# Mutations in a minibinder against a universal stress protein

The target was a universal stress protein with this sequence: MYRRILVATDGSKLSDRAVEHALALADLTGAEVVALRVVPRYPVTYYEGGIALSAEEVRAVEKQWEAEARATVNAVKAAGQRRQVKVKPITVKSDLVAEAIIAAAKRHHCDLIVMASHGRRGLKRLLLGSETQQVLTHAHTPVLVLR

The starting design was a 63-residue minibinder: SINGLPVKHRIRDPGDGSSIHDIYEIPYKEFTLIFQKLKDQSQEAFEELMRLSTAIAIEQVDQ

Computed backbone of the complex, before any changes:
């Protein structure tokens, strides 16, 4: 029996499917949901040619990414309210997406991790692609992947 | 089979000394559901998860 489900989302349509699946499952089982979006840090080599943004420009980009992540997980909470499913929206800033997912599952006492996997040429948002393999390898929590 | 769908079961060994993982794959149309079962997880609870999750996936696609 699952009591608290972590769902990792990046705001993509594929991850939206994972979110709806997790909410439907929580509704059927009486579980609560923790909605997680991992926010990347600005990489040193993010732009081709080795030209880095100024510190102020980096802060502005990271602030935008955090705002987008917050909006994403708040939308999951709103969707959960329609199903009478309690959702805790969280964001975590990390370059190590799989570790952040696993740590969040432990910290929030989740007994299932739900996530989407992006594994082919349609790789617009790769935040959960190879990270899915790392989660499956290292999690101490059962994992459900939608691919 | 779960809800009439084929189930592919495999044992995944990462090869780095970590635990061997029990993986179940259930394809349905354009989607595949992938479940990792942990060693101490009840088989009944795990099969119920698969049953509920495949039913949800079928309904999502058919709607």
């Amino acid at each position: 029996m699952y009591r608290r489900i972590l769902v990792a989302t990046d705001g993509s349509k594929l991850s939206d499917r994972a979110v709806e699946h997790a909410l439907a499952l929580a509704d059927l089982t009486g579980a609560e949901v923790v909605a997680l979006r991992v926010v990347p840090r600005y990489p040193v080599t993010y732009y081709e040619g080795g030209i880095a943004l100024s510190a102020e420009e980096v802060r502005a980009v990271e602030k935008q990414w955090e705002a987008e992540a917050r909006a994403t997980v708040n939308a999951v909470k709103a969707a959960g309210q329609r199903r009478q499913v309690k959702v805790k929206p969280i964001t975590v800033k990390s370059d190590l997406v799989a570790e952040a997912i696993i740590a969040a599952a432990k910290r929030h006492h989740c007994d299932l991790i739900v996530m989407a996997s992006h594994g082919r040429r349609g790789l617009k948002r790769l935040l959960l692609g190879s990270e899915t393999q790392q989660v499956l390898t290292h999690a101490h929590t059962p994992v459900l992947v939608l691919r | 089979s779960i809800n009439g769908l084929p189930v592919k079961h495999r044992i995944r060994d990462p090869g780095d000394g970590s635990s061997i993982h029990d993986i179940y794959e259930i394809p349905y149309k354009e989607f595949t559901l992938i479940f990792q079962k942990l060693k101490d997880q009840s088989q009944e609870a795990f099969e119920e998860l698969m049953r509920l999750s495949t039913a949800i996936a079928i309904e999502q696609v058919d709607q």

The site centred on a target strand running from Val143 to Arg147. The binder's third strand paired with it through backbone hydrogen bonds from Thr32, Ile34 and Gln36. Alongside, the binder's helix laid Leu49, Leu52, Ser53 and Ile56 against a largely nonpolar target surface that included Tyr2, His21, Ala24, Leu25, Leu28 and Leu112. Further contacts reached the target's Arg17 and its segment from Leu136 to Pro142. Both chains had a histidine at position 21.

Every structure and binding outcome described here was predicted by computation, not measured. Each step mutated the working design, meaning the best variant up to that point, and was judged against it.

## Step 1: L38N/S53T

L38N/S53T was predicted to be strongly deleterious. Binder Leu38, in the third strand, had rested against target His140, Thr141 and Pro142, whereas asparagine offered only a hydrogen bond to the His140 backbone. In the binder's helix, Thr53 stayed against target His21 and also reached Leu144. Trading nonpolar packing for a polar contact may have been costly, but neither mutation was tested alone. The starting design was retained.

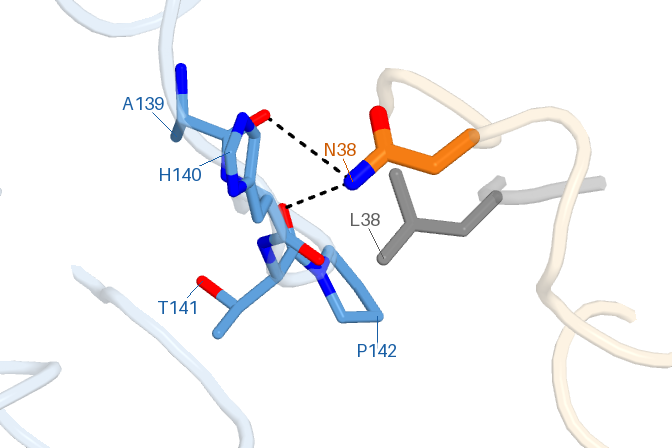
L38N beside target Ala139, His140, Thr141 and Pro142, with the old side chain in gray, the new one in orange and target residues in blue. Throughout, dashed lines are the polar contacts of just the one model drawn; some don't hold up in repeat predictions, and the text doesn't count them.

## Step 2: I56N/A57S

With I56N/A57S, predicted binding was much weaker, and the pair was dropped. Ile56 in the binder's helix had nestled among target His21, Ala24, Leu25 and Leu28, but Asn56 found no lasting contact. Binder position 57 only grazed the target as either alanine or serine. The binder also shifted, losing its hydrogen bonds to target Thr137 and His21. A polar amide was probably a poor match for this hydrophobic patch.

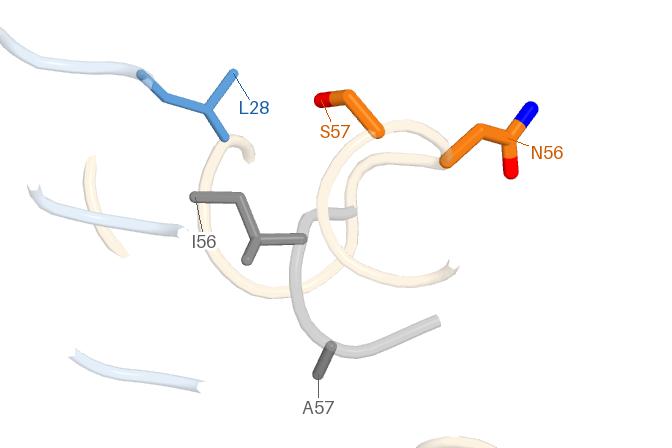
I56N/A57S near target Leu28, with the old binder superimposed on the new pose.

## Step 3: R12Q/T32D

R12Q/T32D was far inferior by the score and was discarded. Arg12, in the binder's first strand, had hydrogen-bonded to target Thr137, while binder Thr32 had paired backbone to backbone with target Arg147. The variant could not be placed reliably, so its contacts were unknown. Aspartate generally suits strands less well than threonine and may have disturbed the pairing, although the two mutations were not separated.

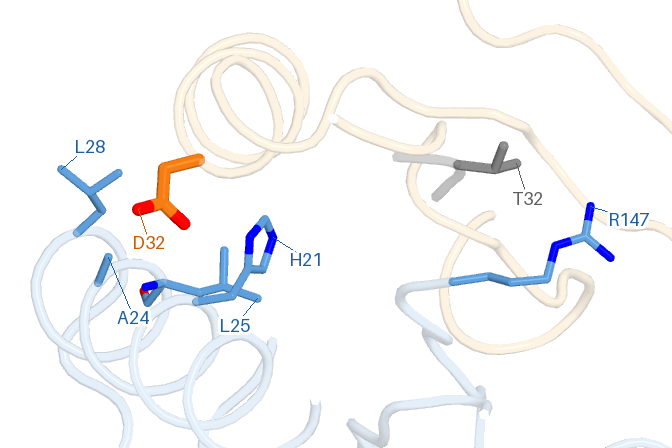
T32D with target His21, Ala24, Leu25, Leu28 and Arg147, the variant overlaid on the earlier design's pose.

## Step 4: L49W/I56N

L49W/I56N was predicted to destabilize the complex and was not kept. In the binder's helix, Trp49 preserved leucine's contacts with target Tyr2, Leu25 and Leu112 and added Met1. Asn56 now hydrogen-bonded to target His21 but left Ala24, Leu25 and Leu28, and binder Leu52 also came away from Leu25. Both variants carrying Asn56 thus fared poorly, suggesting that hydrogen bonds did not replace the isoleucine's packing. Tryptophan's own effect remained unclear.

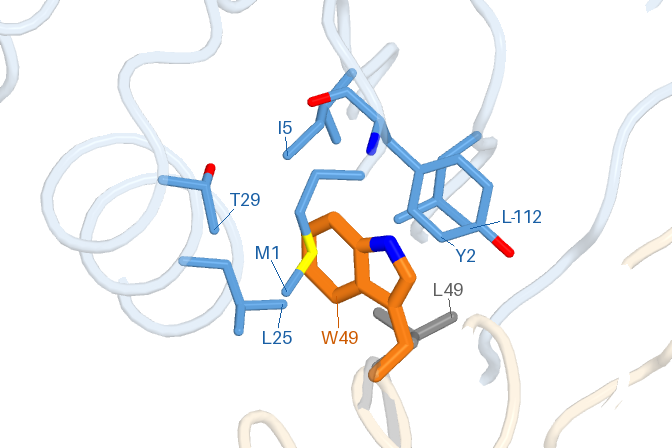
L49W among target Met1, Tyr2, Ile5, Leu25, Thr29 and Leu112.

## Step 5: R12V/F31Y

R12V/F31Y was predicted to be neutral, so the working design stayed as it was. Binder Val12 gave up the hydrogen bond to target Thr137. Tyr31, in the binder's third strand, lay against target Arg17 as phenylalanine had and also met Leu14. Unless the two effects cancelled, the arginine's hydrogen bond was dispensable, which cast more suspicion on T32D in step 3.

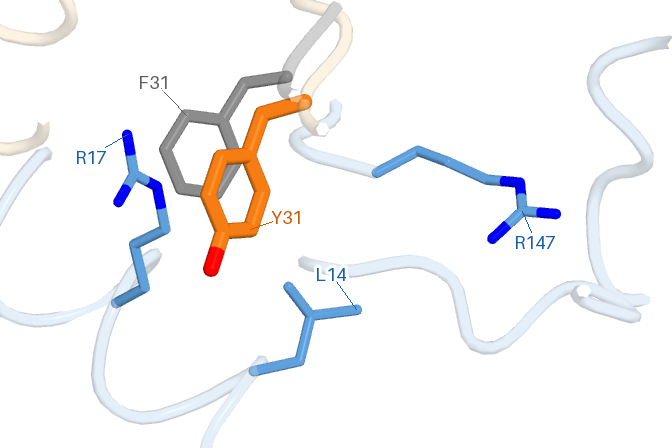
F31Y beside target Leu14, Arg17 and Arg147.

## Step 6: F35S

The predicted effect of F35S was strongly negative, and it was rejected. Phe35 sat amid the binder's pairing strand, with its ring against target Leu144. With serine there, no dependable arrangement of the complex emerged. This single mutation suggested that the strand needed a large nonpolar side chain here, whether to cover Leu144, to support the binder's own fold, or both.

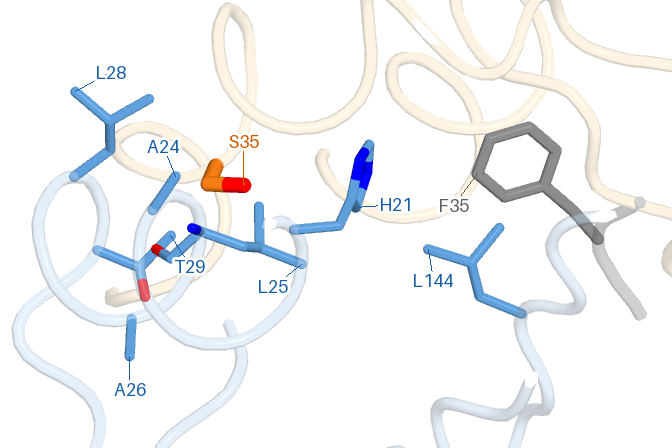
F35S overlaid on the earlier design's pose, with target His21, Ala24, Leu25, Ala26, Leu28, Thr29 and Leu144.

## Step 7: L33A/I34V

L33A/I34V was predicted to be severely destabilizing and was set aside. In the binder's third strand, Leu33 had contacted target Leu144 and Leu146, while Ile34 had paired with the backbone of target Val145 and leaned on Val145 and Arg147. Shortening both side chains left the binder's position uncertain. Lost hydrophobic bulk along the paired strands was a plausible cause, though each mutation's share was unknown.

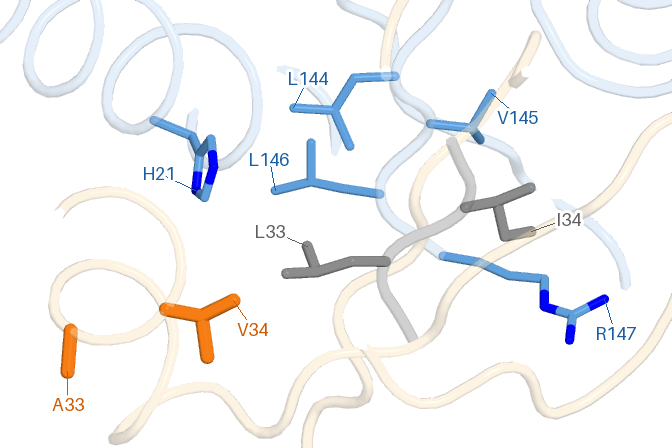
L33A/I34V overlaid on the earlier design's pose, with target His21, Leu144, Val145, Leu146 and Arg147.

## Step 8: D40E/A57L

D40E/A57L was predicted to be beneficial, and both mutations entered the working design. Binder position 40, in a loop, made no persistent target contact before or after. In the helix, Ala57 had just brushed target His21, whereas Leu57 lightly touched Arg17, His21 and Leu146. Nearby packing rearranged: binder Phe31 gained target Leu146, binder Leu33 exchanged Leu146 for target His21, and binder Ile34 reached target Leu128. Some contact with target Thr137 was lost. Leucine may have filled space between helix and strand, but it was not tested apart from Glu40.

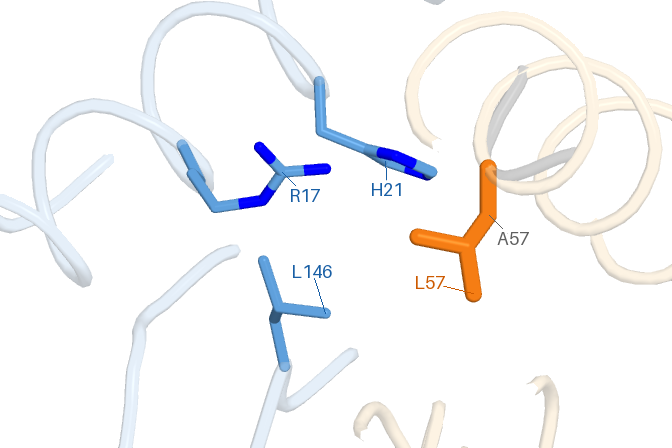
A57L near target Arg17, His21 and Leu146.

## Step 9: Q41L/V61D

Predicted binding was far weaker with Q41L/V61D, and neither mutation was kept. In the binder's loop, Leu41 still met target Pro142 but could not make glutamine's hydrogen bond to Tyr2. Binder Leu38 also lost touch with Pro142. Val61, late in the binder's helix, had skimmed target Arg17, and Asp61 formed no lasting contact despite the opposite charges. Either mutation could have contributed.

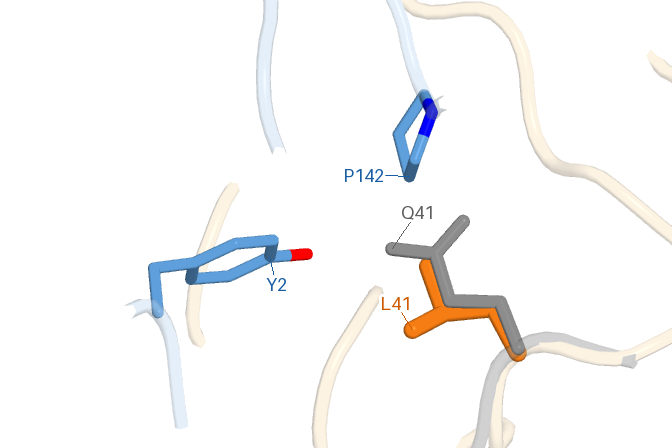
Q41L with target Tyr2 and Pro142.

## Step 10: F31Y

F31Y alone left the score essentially unchanged and was not adopted. Binder Phe31 by now lay against target Leu14, Arg17 and Leu146. Tyrosine retained these contacts and added a hydrogen bond to Arg17. Such a bond can bring little net gain, since both partners must give up interactions with water to form it.

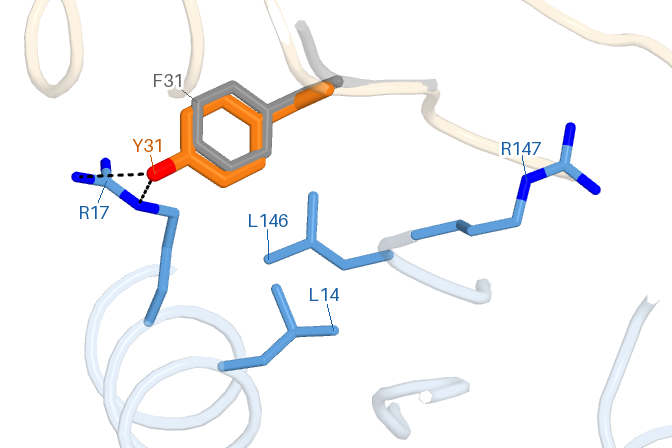
F31Y among target Leu14, Arg17, Leu146 and Arg147.

## Step 11: V61D

On its own, V61D was predicted to be highly deleterious, and valine stayed. The binder no longer had a reliable placement, so this mutation could have accounted for step 9 without Q41L. The faint contact between binder Val61 and target Arg17 did not explain so large an effect. Aspartate is a poor helix former, and its charge is unfavorable near a helix's C-terminal end, so the binder's own structure may have suffered.

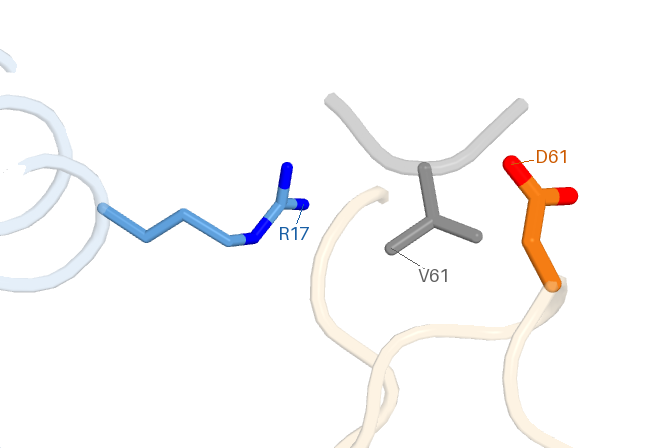
V61D near target Arg17, with the variant superimposed on the earlier design's pose.

## Step 12: Q36S

Q36S was predicted to stabilize the complex and was carried forward. In the binder's third strand, serine kept the backbone pairing with target Val143 but gave up glutamine's packing and hydrogen bond with Leu136. Binder His21 and Gln41 gained hydrogen bonds to the backbones of target Ala139 and His140, respectively. Meanwhile, Gln41 lost its bond to target Tyr2, and binder Leu38 left target Thr141 and Pro142. The smaller side chain perhaps let its neighbours settle more comfortably against the target loop.

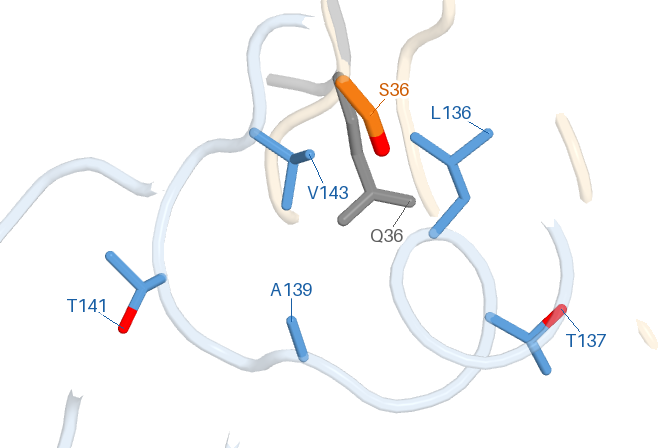
Q36S beside target Leu136, Thr137, Ala139, Thr141 and Val143.

## Step 13: F46Y/Q60M

F46Y/Q60M was inferior by the score and was dropped. Both mutations lay in the binder's helix. Tyr46 kept phenylalanine's contact with target Pro142 and added a hydrogen bond to the Val143 backbone. Met60 pressed against target Glu20 and His21, which glutamine had only grazed in the working design. Binder Arg12 lost its bond to target Thr137, but that loss had been tolerated in step 5, so the contacts offered no clear explanation.

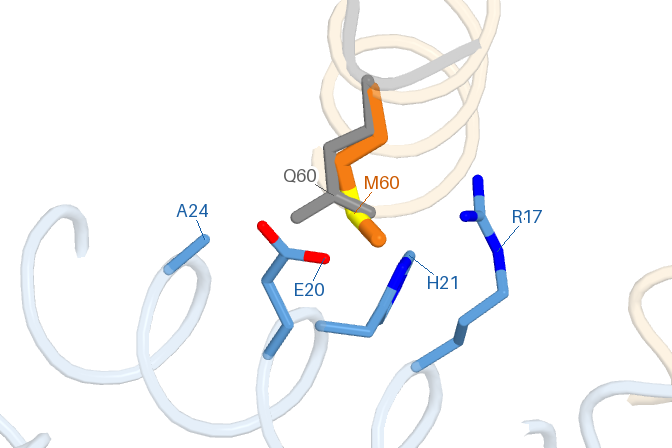
Q60M with target Arg17, Glu20, His21 and Ala24.

## Step 14: L49A/Q60R

L49A/Q60R had a large negative predicted effect, leaving the working design unchanged. Binder Leu49 had bridged target Tyr2, Leu25 and Leu112, whereas alanine reached only Tyr2. Farther along the helix, Arg60 replaced glutamine's glancing contacts with packing against target Glu20. An underfilled hydrophobic pocket was a likely cost, although the arginine could not be cleared of blame.

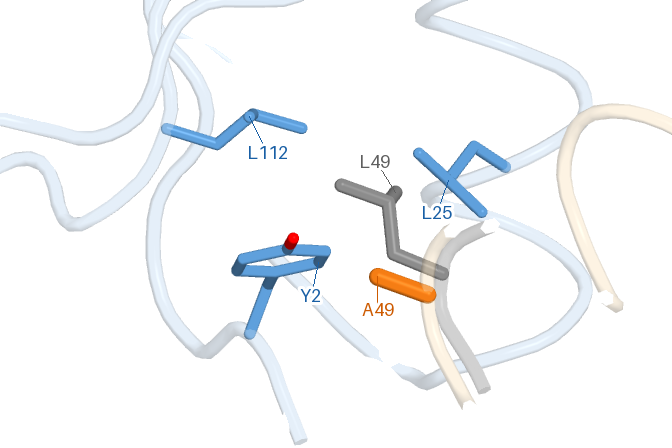
L49A among target Tyr2, Leu25 and Leu112.

## Step 15: F31Y/E40S

F31Y/E40S was predicted to be neutral and was not taken up. Binder Tyr31 again hydrogen-bonded to target Arg17 and lay against Arg17 and Leu146, though no longer Leu14. Ser40, like glutamate, made no persistent contact from the binder's loop. This apparent indifference at position 40 hinted that A57L had mattered more in step 8.

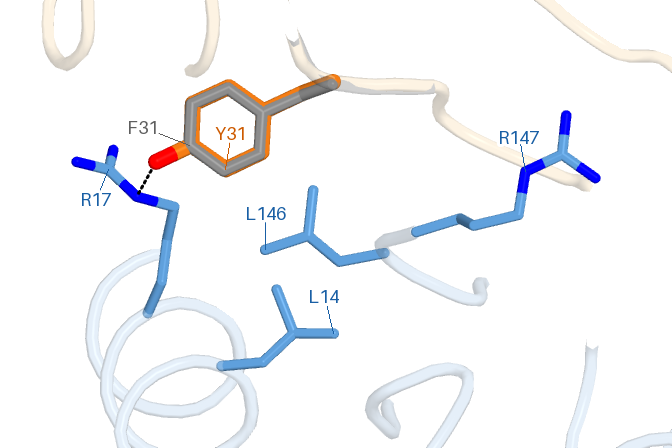
F31Y next to target Leu14, Arg17, Leu146 and Arg147.

## Step 16: H21Y/Q41L

H21Y/Q41L weakened predicted binding and was rejected. In the second strand, the binder's His21 had hydrogen-bonded to the backbone of target Ala139. Tyrosine instead bonded to and rested on target Thr137, which lost its bond from binder Arg12. Binder Leu41 kept its contact with target Pro142 but lost the bond to the His140 backbone. Both hydrogen bonds gained in step 12 therefore disappeared, which may explain the decline without singling out either mutation.

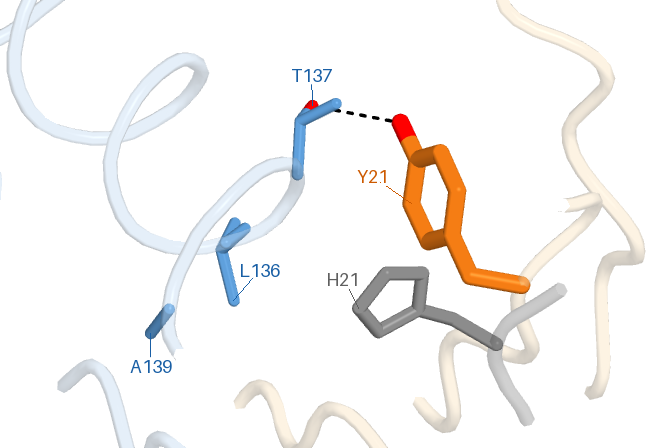
Binder H21Y beside target Leu136, Thr137 and Ala139.

## Step 17: F31Y/F46M

F31Y/F46M was superior by the score, and this variant became the working design. Binder Tyr31 hydrogen-bonded to target Arg17 and kept the packing against Arg17 and Leu146, but not Leu14. In the binder's helix, Met46 only brushed target Pro142, where phenylalanine had made fuller contact, and Ser53 gained packing against target His21. Because F31Y alone had been neutral, methionine was the likelier contributor. Its flexible side chain may have eased the seating of the helix, though the contacts did not establish this.

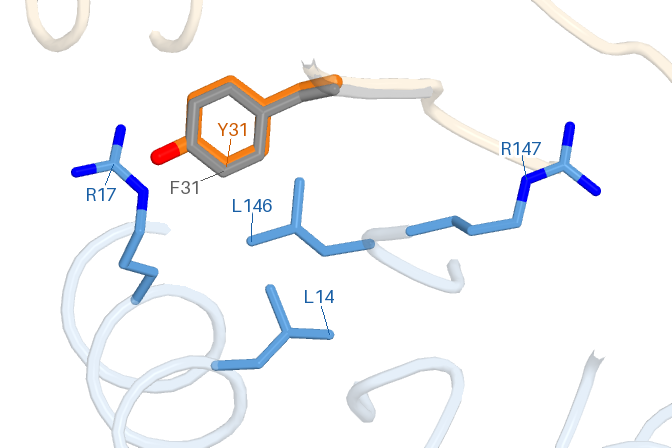
F31Y with target Leu14, Arg17, Leu146 and Arg147.

## Step 18: Y31F

The reversal Y31F left predicted binding about the same, so Tyr31 remained. Binder Phe31 still lay against target Arg17 and Leu146 without the hydrogen bond, and binder Arg12 lost its packing against target Thr137. This variant differed from the working design of step 12 only by F46M, which tied the gain in step 17 to methionine.

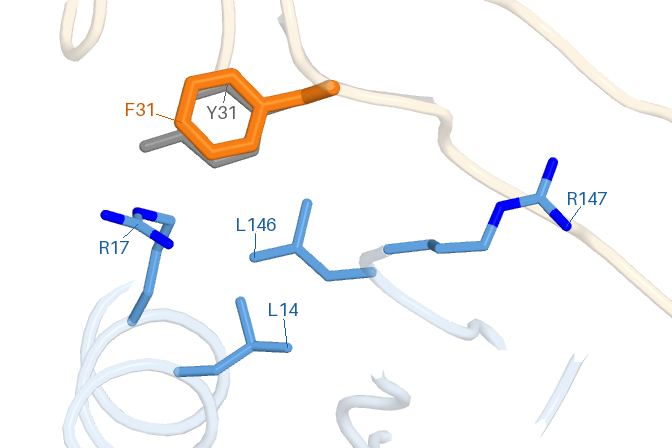
Y31F with target Leu14, Arg17, Leu146 and Arg147.

## The final design: F31Y/Q36S/D40E/F46M/A57L

The best design overall was the variant from step 17: SINGLPVKHRIRDPGDGSSIHDIYEIPYKEYTLIFSKLKEQSQEAMEELMRLSTAILIEQVDQ

Its predicted binding was far stronger than that of the starting design, and its interface was modelled with confidence. It retained the strand pairing and the helix contacts of Leu49, Ser53 and Ile56, while binder Ser19, His21 and Gln41 hydrogen-bonded to the target loop at Ala139 and His140.

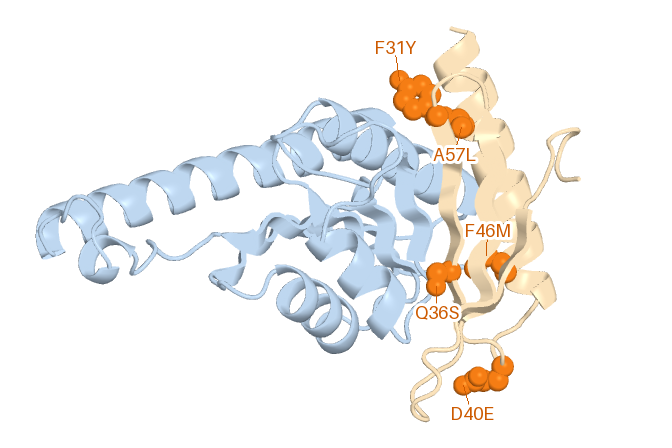
The whole final complex, with the target in pale blue, the binder in pale orange and the side chains that differ from the start as orange spheres.

## What this target wanted from a binder

The predictions favored a binder strand paired with target Val143, Val145 and Arg147 through positions 36, 34 and 32. That strand did best with a strand-forming threonine at 32, bulky nonpolar side chains at 33 to 35 over target Leu144 and Val145, and a small serine at 36. Phenylalanine and tyrosine served equally at 31, against target Arg17 and Leu146.

On the binder's helix, the predictions favored Leu49 against target Tyr2, Leu25 and Leu112, and Ile56 against target His21, Ala24, Leu25 and Leu28. Methionine at 46, valine at 61 and probably leucine at 57 were preferred despite only light target contact. Near the target loop, the favored binder residues were nonpolar Leu38 and hydrogen-bonding His21 and Gln41, while position 40 appeared tolerant.

The clearest changes to avoid were serine at binder position 35 and aspartate at 61. Paired mutations also argued, less directly, against aspartate at 32, asparagine at 38 or 56, and smaller side chains at 33, 34 or 49. Overall, the predictions favored preserving hydrophobic packing around the paired strands, and an added hydrogen bond was no guarantee of improvement.